The target was a PD-(D/E)XK nuclease family protein from Clostridia, possibly a single domain of a longer chain. The starting design was a 93-residue helical minibinder. All structures here, and all judgments of how well a design binds, were computed from models; none has been tested at the bench.

Target sequence: MYFEEDGELVIVDYKTDRVMKGKAGEKELVKRYAIQLDYYAKALAQLTGKTVKEKIIYSFALEKEIMC

Starting design: SLARRRLERRFEELMREIDRGEVSPEEAFSAFFTIIYGFFYRRRRRRGSPRTPREKEVLRLAREARREVRRVRSNEELKRFLTRIFSRFMRLA

A model of the two together, with the target as the first chain:
Amino acid sequence: MYFEEDGELVIVDYKTDRVMKGKAGEKELVKRYAIQLDYYAKALAQLTGKTVKEKIIYSFALEKEIMC
Amino acid sequence: SLARRRLERRFEELMREIDRGEVSPEEAFSAFFTIIYGFFYRRRRRRGSPRTPREKEVLRLAREARREVRRVRSNEELKRFLTRIFSRFMRLA
Repeated sequence: MYFEEDGELVIVDYKTDRVMKGKAGEKELVKRYAIQLDYYAKALAQLTGKTVKEKIIYSFALEKEIMC
Repeated sequence: SLARRRLERRFEELMREIDRGEVSPEEAFSAFFTIIYGFFYRRRRRRGSPRTPREKEVLRLAREARREVRRVRSNEELKRFLTRIFSRFMRLA
């Protein structure tokens, strides 16, 4: 999903994947999902004519935002 | 405020989408979570700082809502549930 802030877009994608605590788990989530998020951001920018300024994974398991 | 009014407008749009059968319960929750999360986004994530007590409570409510949305059996029940949580969120905001 996405929301708008000051005319720009932020993508946030919620994941329930179980992963290791700490940076290892963060890197695993980026490995799994960052490319897909990049494709979504590109498509969304073309569709809306707006800049996607951030791509965020929120991990329920880690209770943390992961910036991509 | 303008930000509060924008949130209320987006929430009302989601309620209409549910009434028209345009979203599944899972899609409705994703949209709902994005509305809630976006409200707090602009001031906190860029620094990597610890969450405030208010942010923690909102995310706790969102986790609970995620579990509860799986039990919802009708669009009317879904709307009542999301409206109750949104009202709690707006009191915290």

The starting design lay against a largely stranded face of the target, where exposed aromatic and aliphatic side chains sat among several acidic ones. Helix 2 of the binder supplied most of the contact. Its Phe33 lay against target Tyr14, Tyr58 and Phe60, Thr34 against Met1 and Tyr2, and Tyr37 against Val12 and Glu65, with a hydrogen bond to Glu65. Tyr41 reached Phe3, Glu5, Val10, Glu54 and Ile56 and hydrogen-bonded to Glu54, while Arg42 sat against Glu5. From the following loop, Arg51 bridged to Glu65 and hydrogen-bonded to the backbone of Glu63. On helix 3, Leu59 touched Tyr58, and Arg63 paired with Glu63 beside Phe60. In each round below, swaps were made on the best design so far, called the reference.

The first round took alanine 31 to isoleucine. This small helix 2 residue made only slight contact with target Met1. The variant was predicted to engage the target less tightly than the reference, which was kept. The model gave no dependable placement for Ile31; the added bulk beside Met1 may have been hard to accommodate.

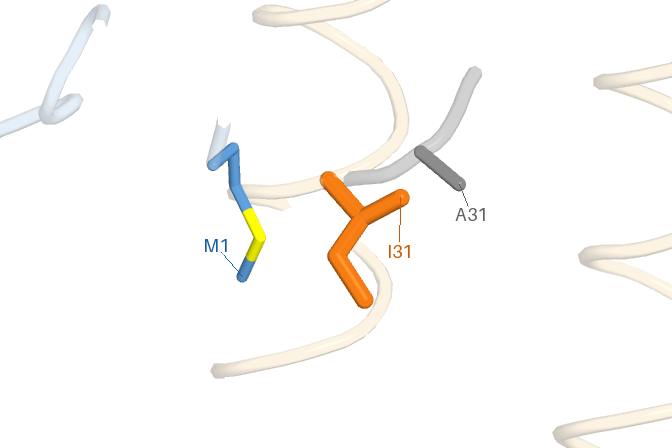
Alanine 31 to isoleucine near target Met1, with the old side chain in gray, the new one in orange and the target's residues in blue. These views use one predicted model apiece and draw its polar contacts as dashes; some don't hold up in repeat predictions, and the text doesn't count them.

The second round paired tyrosine 41 to phenylalanine with arginine 45 to lysine. Tyr41 held the broad contacts described above, including its hydrogen bond to Glu54; Arg45, in the loop after helix 2, had no lasting contact. With both swaps made, the modelled interaction was undermined, and the reference stood. Neither new residue was placed reliably. Phenylalanine cannot hydrogen-bond to Glu54 through its side chain, which may have contributed, but the two swaps were not separated.

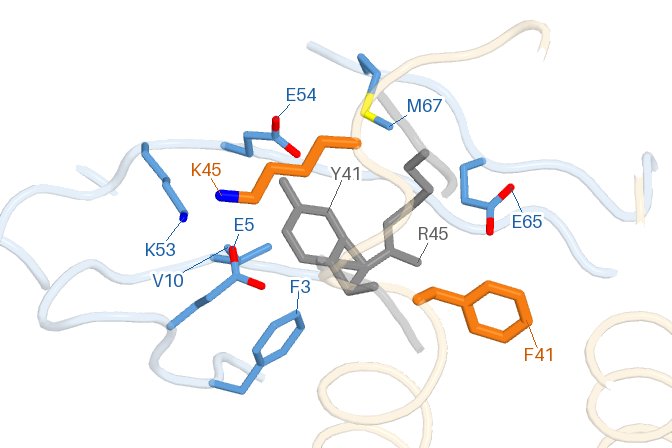
Tyrosine 41 to phenylalanine and arginine 45 to lysine, laid onto the earlier design's pose, near target Phe3, Glu5, Val10, Lys53, Glu54, Glu65 and Met67.

In the third round, phenylalanine 33 was changed to arginine. Phe33 sat on helix 2 against three target aromatics, Tyr14, Tyr58 and Phe60. With Arg33 present, the binder's hold was predicted to loosen greatly, and the reference was retained. No trustworthy pose emerged. A likely reason is that a charged side chain replaced a nonpolar ring in an aromatic cluster.

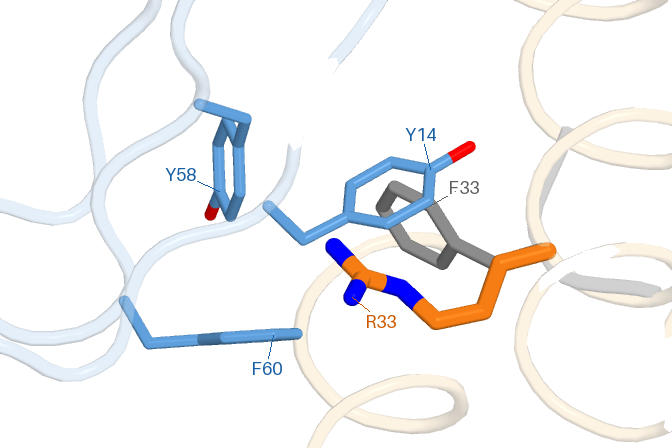
Phenylalanine 33 to arginine, laid onto the earlier design's pose, near target Tyr14, Tyr58 and Phe60.

The fourth round returned to position 41, with tyrosine 41 to glutamine alongside arginine 46 to tyrosine. Tyr41 had the same contacts as before, and the loop residue Arg46 had none that lasted. Compared with the reference, the double variant's predicted binding was judged worse, so neither swap was carried forward. Both new side chains lacked a confident position. Glutamine is polar but has no aromatic ring to cover Phe3 and its neighbors, a possible factor, though Tyr46 could also have mattered.

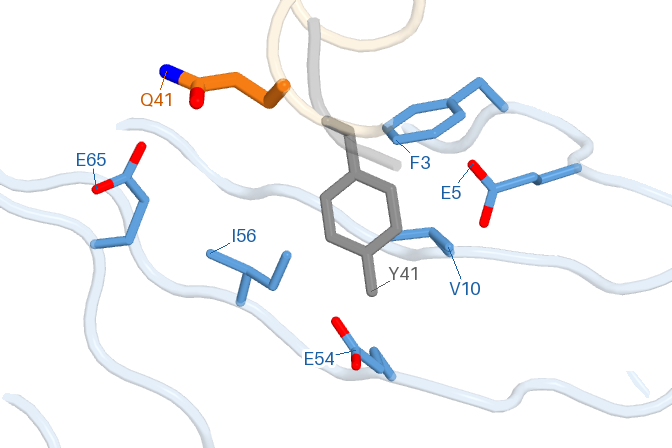
Tyrosine 41 to glutamine, laid onto the earlier design's pose, near target Phe3, Glu5, Val10, Glu54, Ile56 and Glu65.

The fifth round took alanine 62 to leucine. Ala62 was on helix 3 and made no stable contact with the target. The binder carrying Leu62 was predicted to outperform the reference by a wide margin, and it became the new reference. Leu62 now rested against target Phe60, and Arg66 of the binder gained a hydrogen bond to Tyr14. The larger nonpolar side chain probably helped by covering the aromatic ring.

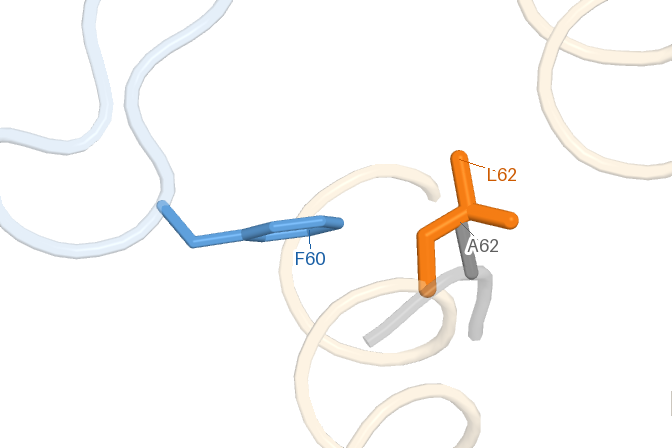
Alanine 62 to leucine beside target Phe60.

The sixth round changed tyrosine 37 to methionine. On helix 2, Tyr37 lay against target Phe3, Val12 and Glu65 and hydrogen-bonded to Glu65. With Met37, the complex was expected to be far less stable, and the reference did not change. The variant could not be placed with confidence. Methionine is nonpolar and cannot replace the tyrosine's hydrogen bond to Glu65, which may explain part of the loss.

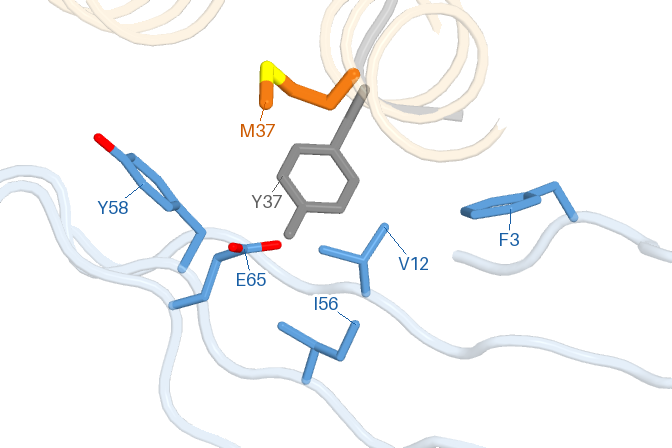
Tyrosine 37 to methionine, laid onto the earlier design's pose, near target Phe3, Val12, Ile56, Tyr58 and Glu65.

The seventh round combined serine 30 to methionine with arginine 51 to asparagine. Ser30 lay against target Met1 from helix 2, and Arg51 hydrogen-bonded from its loop to the backbone of Glu63. The double variant was predicted to engage the target less tightly than the reference, which remained in place. Met30 kept Met1 and added Tyr14, but Asn51 had no steady contact and Leu62 lost Phe60. The shorter, uncharged asparagine may have been a poor stand-in for arginine, though the swaps' effects cannot be told apart.

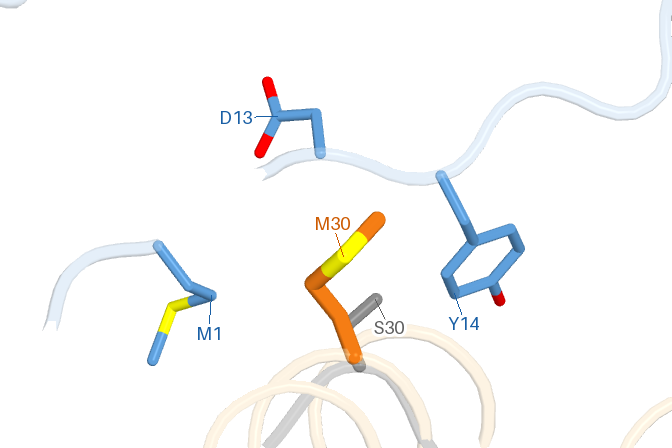
Serine 30 to methionine near target Met1, Asp13 and Tyr14.

In the eighth round, arginine 63 became glutamine. Arg63, on helix 3, lay against target Phe60 and formed a salt bridge with Glu63. Once the swap was made, the interaction was predicted to weaken, and the reference was kept. Gln63 still touched both residues and hydrogen-bonded to the backbone of Phe60, but Arg66 lost its hydrogen bond to Tyr14. Glutamine carries no charge to pair with Glu63, a plausible reason for the decline.

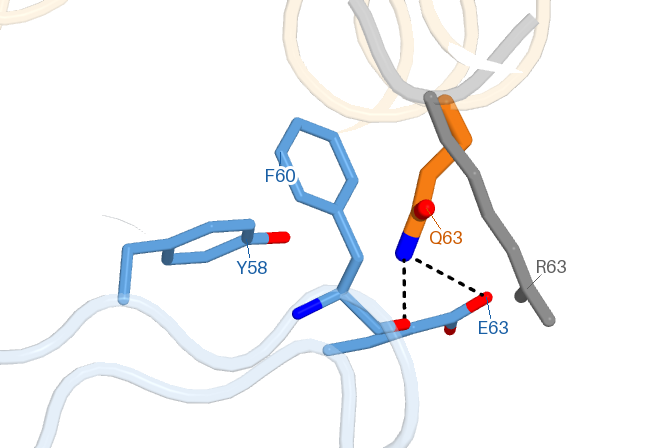
Arginine 63 to glutamine near target Tyr58, Phe60 and Glu63.

The ninth round joined glycine 38 to alanine with tyrosine 41 to arginine, both on helix 2. Gly38 only grazed target Phe3, and in the reference of that stage Tyr41 no longer had a lasting contact. With both swaps present, the binder's hold was predicted to tighten, and the pair was carried forward. Ala38 rested against Phe3. Arg41 lay along Phe3 and Val10 and bridged to Glu5 and Glu54, despite the like charge of nearby Lys53. Its positive charge seemed suited to this acidic patch, but the pair was not split.

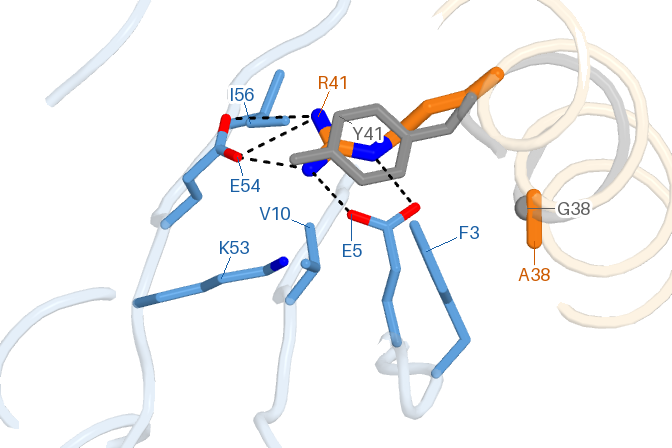
Tyrosine 41 to arginine and glycine 38 to alanine near target Phe3, Glu5, Val10, Lys53, Glu54 and Ile56.

The tenth round took phenylalanine 29 to isoleucine. Phe29, on helix 2, lay against target Tyr14. Predicted binding was judged worse than the reference's, and the swap was dropped. Ile29 scarcely met Tyr14. Arg45 gained a salt bridge with Asp6, but Arg63 lost its bridge to Glu63, and Arg66 lost Thr16 and Phe60. The smaller side chain, without a ring, probably covered Tyr14 less well.

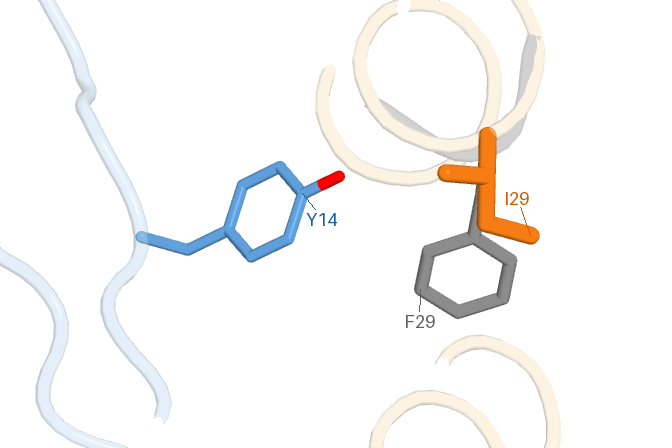
Phenylalanine 29 to isoleucine near target Tyr14.

The eleventh round changed leucine 59 to phenylalanine. Leu59 lay against target Tyr58 from helix 3. The Phe59 binder was predicted to outperform the reference and replaced it. Phe59 kept the contact with Tyr58, while Tyr37 gained Ile56 and Arg42 gained a salt bridge with Asp6. An aromatic ring may simply have been a better partner for Tyr58.

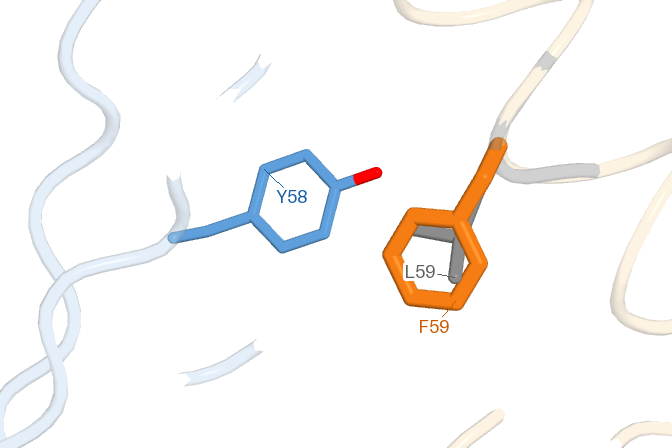
Leucine 59 to phenylalanine beside target Tyr58.

In the twelfth round, threonine 34 was changed to phenylalanine. Thr34 touched target Met1, Phe3 and Val12 from helix 2. With Phe34, the complex was expected to be much less stable, and the reference stood. Phe34 kept those contacts and added Tyr2, while Phe29 gained Phe60 and Ser30 gained Tyr14. Against that, Tyr37 lost Ile56, Arg41 lost Val10 and Arg42 lost its bridge to Asp6. The larger side chain may have disturbed its neighbors at some cost.

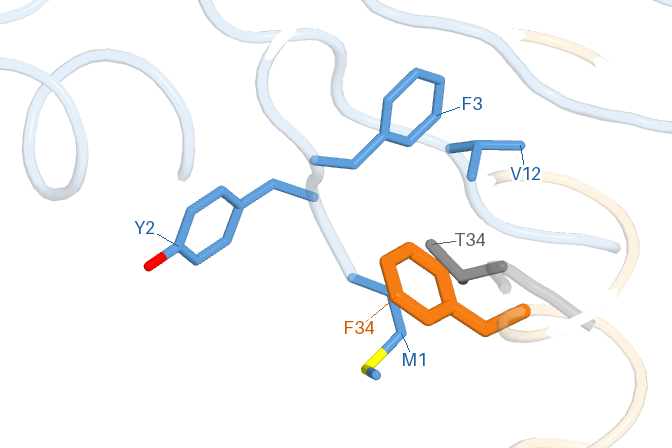
Threonine 34 to phenylalanine near target Met1, Tyr2, Phe3 and Val12.

The thirteenth round took glutamate 8 to arginine on helix 1, where Glu8 had no stable contact with the target. The variant was predicted to engage the target about as tightly as the reference, which was retained. Arg8 made no lasting contact either, so even a reversal of charge had little to act on here.

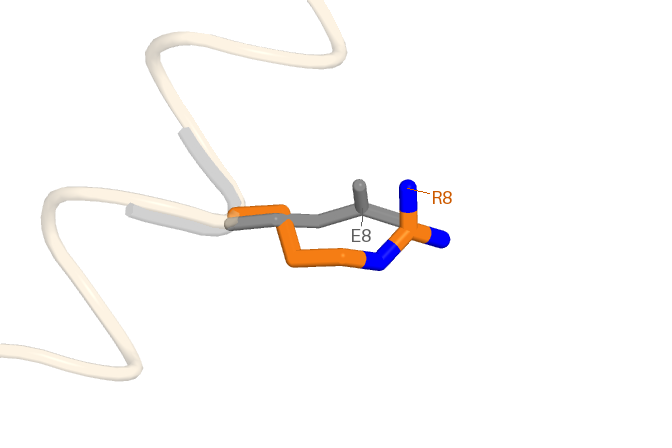
Glutamate 8 to arginine on helix 1, with no target residue close enough to be drawn.

The fourteenth round paired phenylalanine 33 to leucine with arginine 41 to serine. Phe33 touched target Tyr14, Tyr58 and Phe60; Arg41 lay against Phe3 and Val10 and bridged to Glu5 and Glu54. With both swaps made, the predicted interaction was severely undermined, and the reference remained. The pose shifted. Leu33 kept Tyr14 and Phe60 but not Tyr58, and Ser41 had only a faint contact with Glu65. Ser30 gained Met1, and Thr34 hydrogen-bonded to Tyr14 through both backbone and side chain, but Phe29 lost Tyr14, Leu62 lost Phe60, and Arg63 lost its hydrogen bond to the backbone of Phe60. Serine's short, uncharged side chain could not replace arginine's salt bridges, though the leucine may share responsibility.

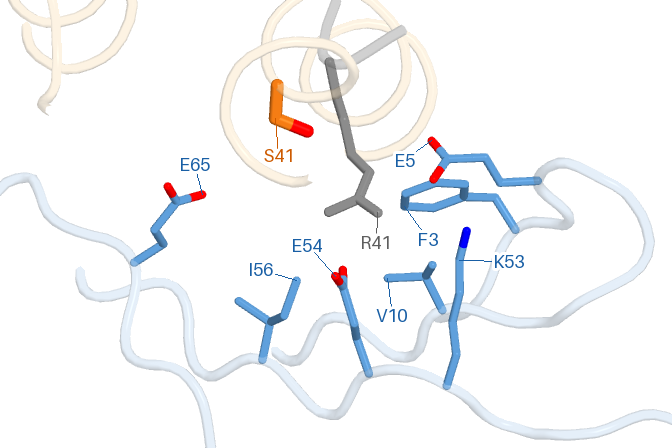
Arginine 41 to serine near target Phe3, Glu5, Val10, Lys53, Glu54, Ile56 and Glu65.

The fifteenth round changed phenylalanine 33 to tyrosine, leaving a ring among the same three target aromatics. With Tyr33 present, the binder's hold was predicted to loosen greatly, and the reference did not change. Tyr33 kept all three contacts and added Val12, yet Leu62 lost Phe60 and Arg63 lost its hydrogen bond to that residue's backbone. The added hydroxyl may have been unwelcome in a largely nonpolar setting, but the contacts do not fully account for so large a drop.

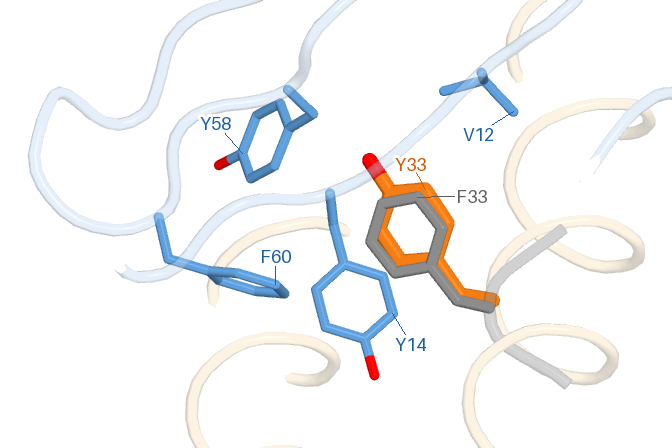
Phenylalanine 33 to tyrosine near target Val12, Tyr14, Tyr58 and Phe60.

The sixteenth round combined arginine 51 to proline with arginine 66 to serine. Arg51 bridged to target Glu65 and hydrogen-bonded to the backbone of Glu63; Arg66, on helix 3, lay against Tyr14, Thr16 and Phe60. Predicted binding was judged roughly equivalent to the reference's, and neither swap was adopted. Pro51 had no steady contact, and Ser66 kept only Tyr14. Phe33 gained Val12, and Arg45 gained a bridge to Glu5 near the like-charged Lys53, while Tyr37 lost Glu65, Arg42 lost Asp6 and Arg63 lost the backbone of Phe60. The new contacts may have offset the losses.

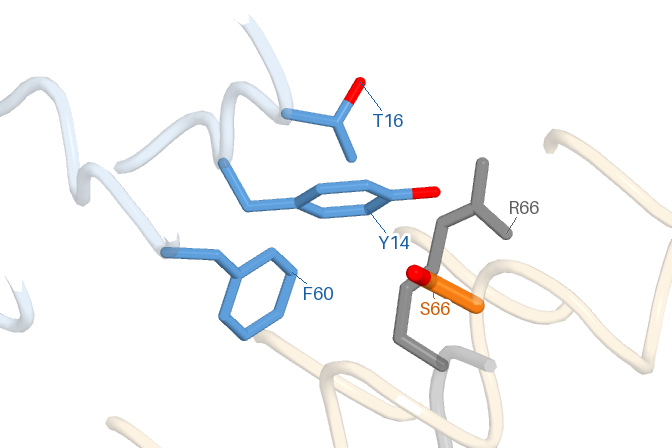
Arginine 66 to serine near target Tyr14, Thr16 and Phe60.

The seventeenth round joined arginine 41 to leucine with arginine 63 to isoleucine. Arg41 had its contacts with Phe3 and Val10 and its bridges to Glu5 and Glu54; Arg63 bridged to Glu63, lay against Phe60 and hydrogen-bonded to that residue's backbone. The double variant was predicted to underperform the reference, which was kept. Leu41 barely met Tyr58, and Ile63 retained only Phe60. Arg42 moved its salt bridge from Asp6 to Glu5, gaining Phe3 and the nearby like charge of Lys53, and Arg44 lost its bridge to Glu65. Two positive charges were removed opposite acidic residues, a likely cause, though their shares are unknown.

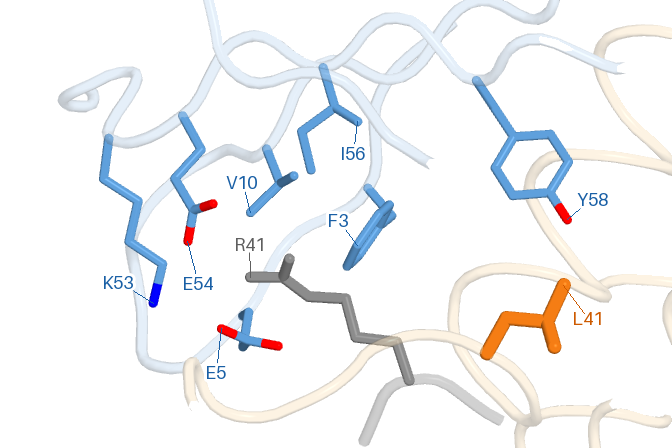
Arginine 41 to leucine near target Phe3, Glu5, Val10, Lys53, Glu54, Ile56 and Tyr58.

The eighteenth round made two conservative swaps on helix 1, leucine 7 to valine and aspartate 19 to glutamate. Neither original residue had a steady contact with the target. The complex was expected to be about as stable as before, and the reference stood. The new residues made no lasting contact either, in keeping with their distance from the interface.

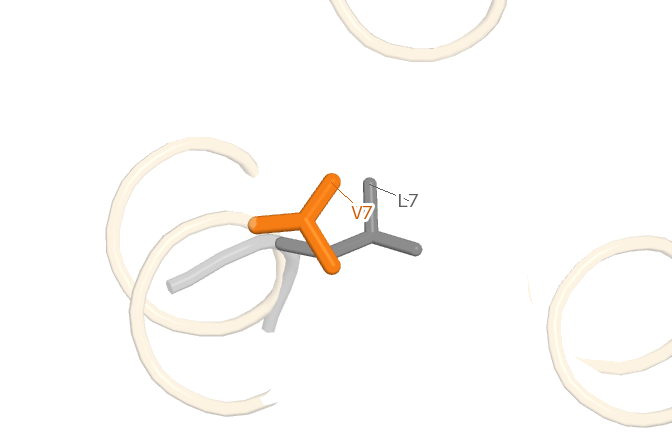
Leucine 7 to valine on helix 1, with no target residue close enough to be drawn.

The best design overall was therefore the reference set in the eleventh round, carrying alanine 62 to leucine, glycine 38 to alanine, tyrosine 41 to arginine and leucine 59 to phenylalanine. It was predicted to bind far better than the starting design.

Final design: SLARRRLERRFEELMREIDRGEVSPEEAFSAFFTIIYAFFRRRRRRRGSPRTPREKEVFRLLREARREVRRVRSNEELKRFLTRIFSRFMRLA

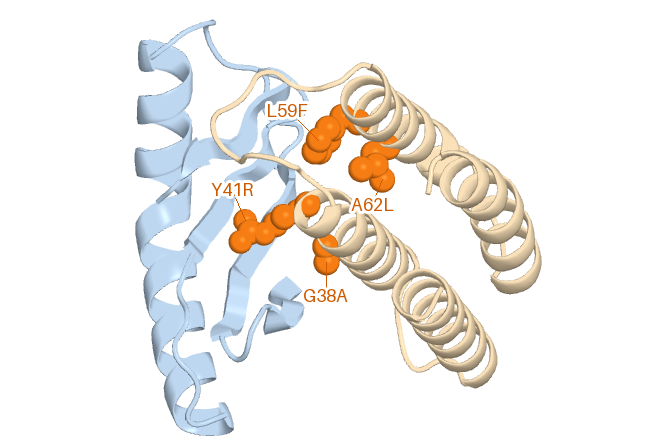
The whole final complex, with the target in pale blue, the binder in pale orange and the side chains that differ from the starting design as orange spheres.

Taken together, the predictions favored a binder that covers the target's aromatic patch with nonpolar side chains and meets its acidic rim with positive ones. Position 33 called for phenylalanine, facing Tyr14, Tyr58 and Phe60: arginine and tyrosine each brought a large predicted loss, as did leucine when paired with a swap at 41. Phenylalanine was also favored at 29, against Tyr14, and at 59, against Tyr58, while leucine at 62 suited Phe60. Tyrosine at 37 was preferred to methionine, in keeping with its combination of nonpolar contact and a hydrogen bond to Glu65.

Arginine at 41 was favored near Glu5 and Glu54, although it arrived with alanine 38, and its later replacements were each tested alongside another swap. Arginine at 63 was favored opposite Glu63, with the glutamine swap the clearest evidence. The case for arginines 51 and 66 was weaker, since replacing both together changed little. Near Met1, the predictions advised against added bulk at 31 and 34; methionine at 30 remained unresolved because it was tried only with a swap at 51. The helix 1 positions tested, 7, 8 and 19, offered little leverage, so further effort would be better spent on the faces of helices 2 and 3 that meet the target.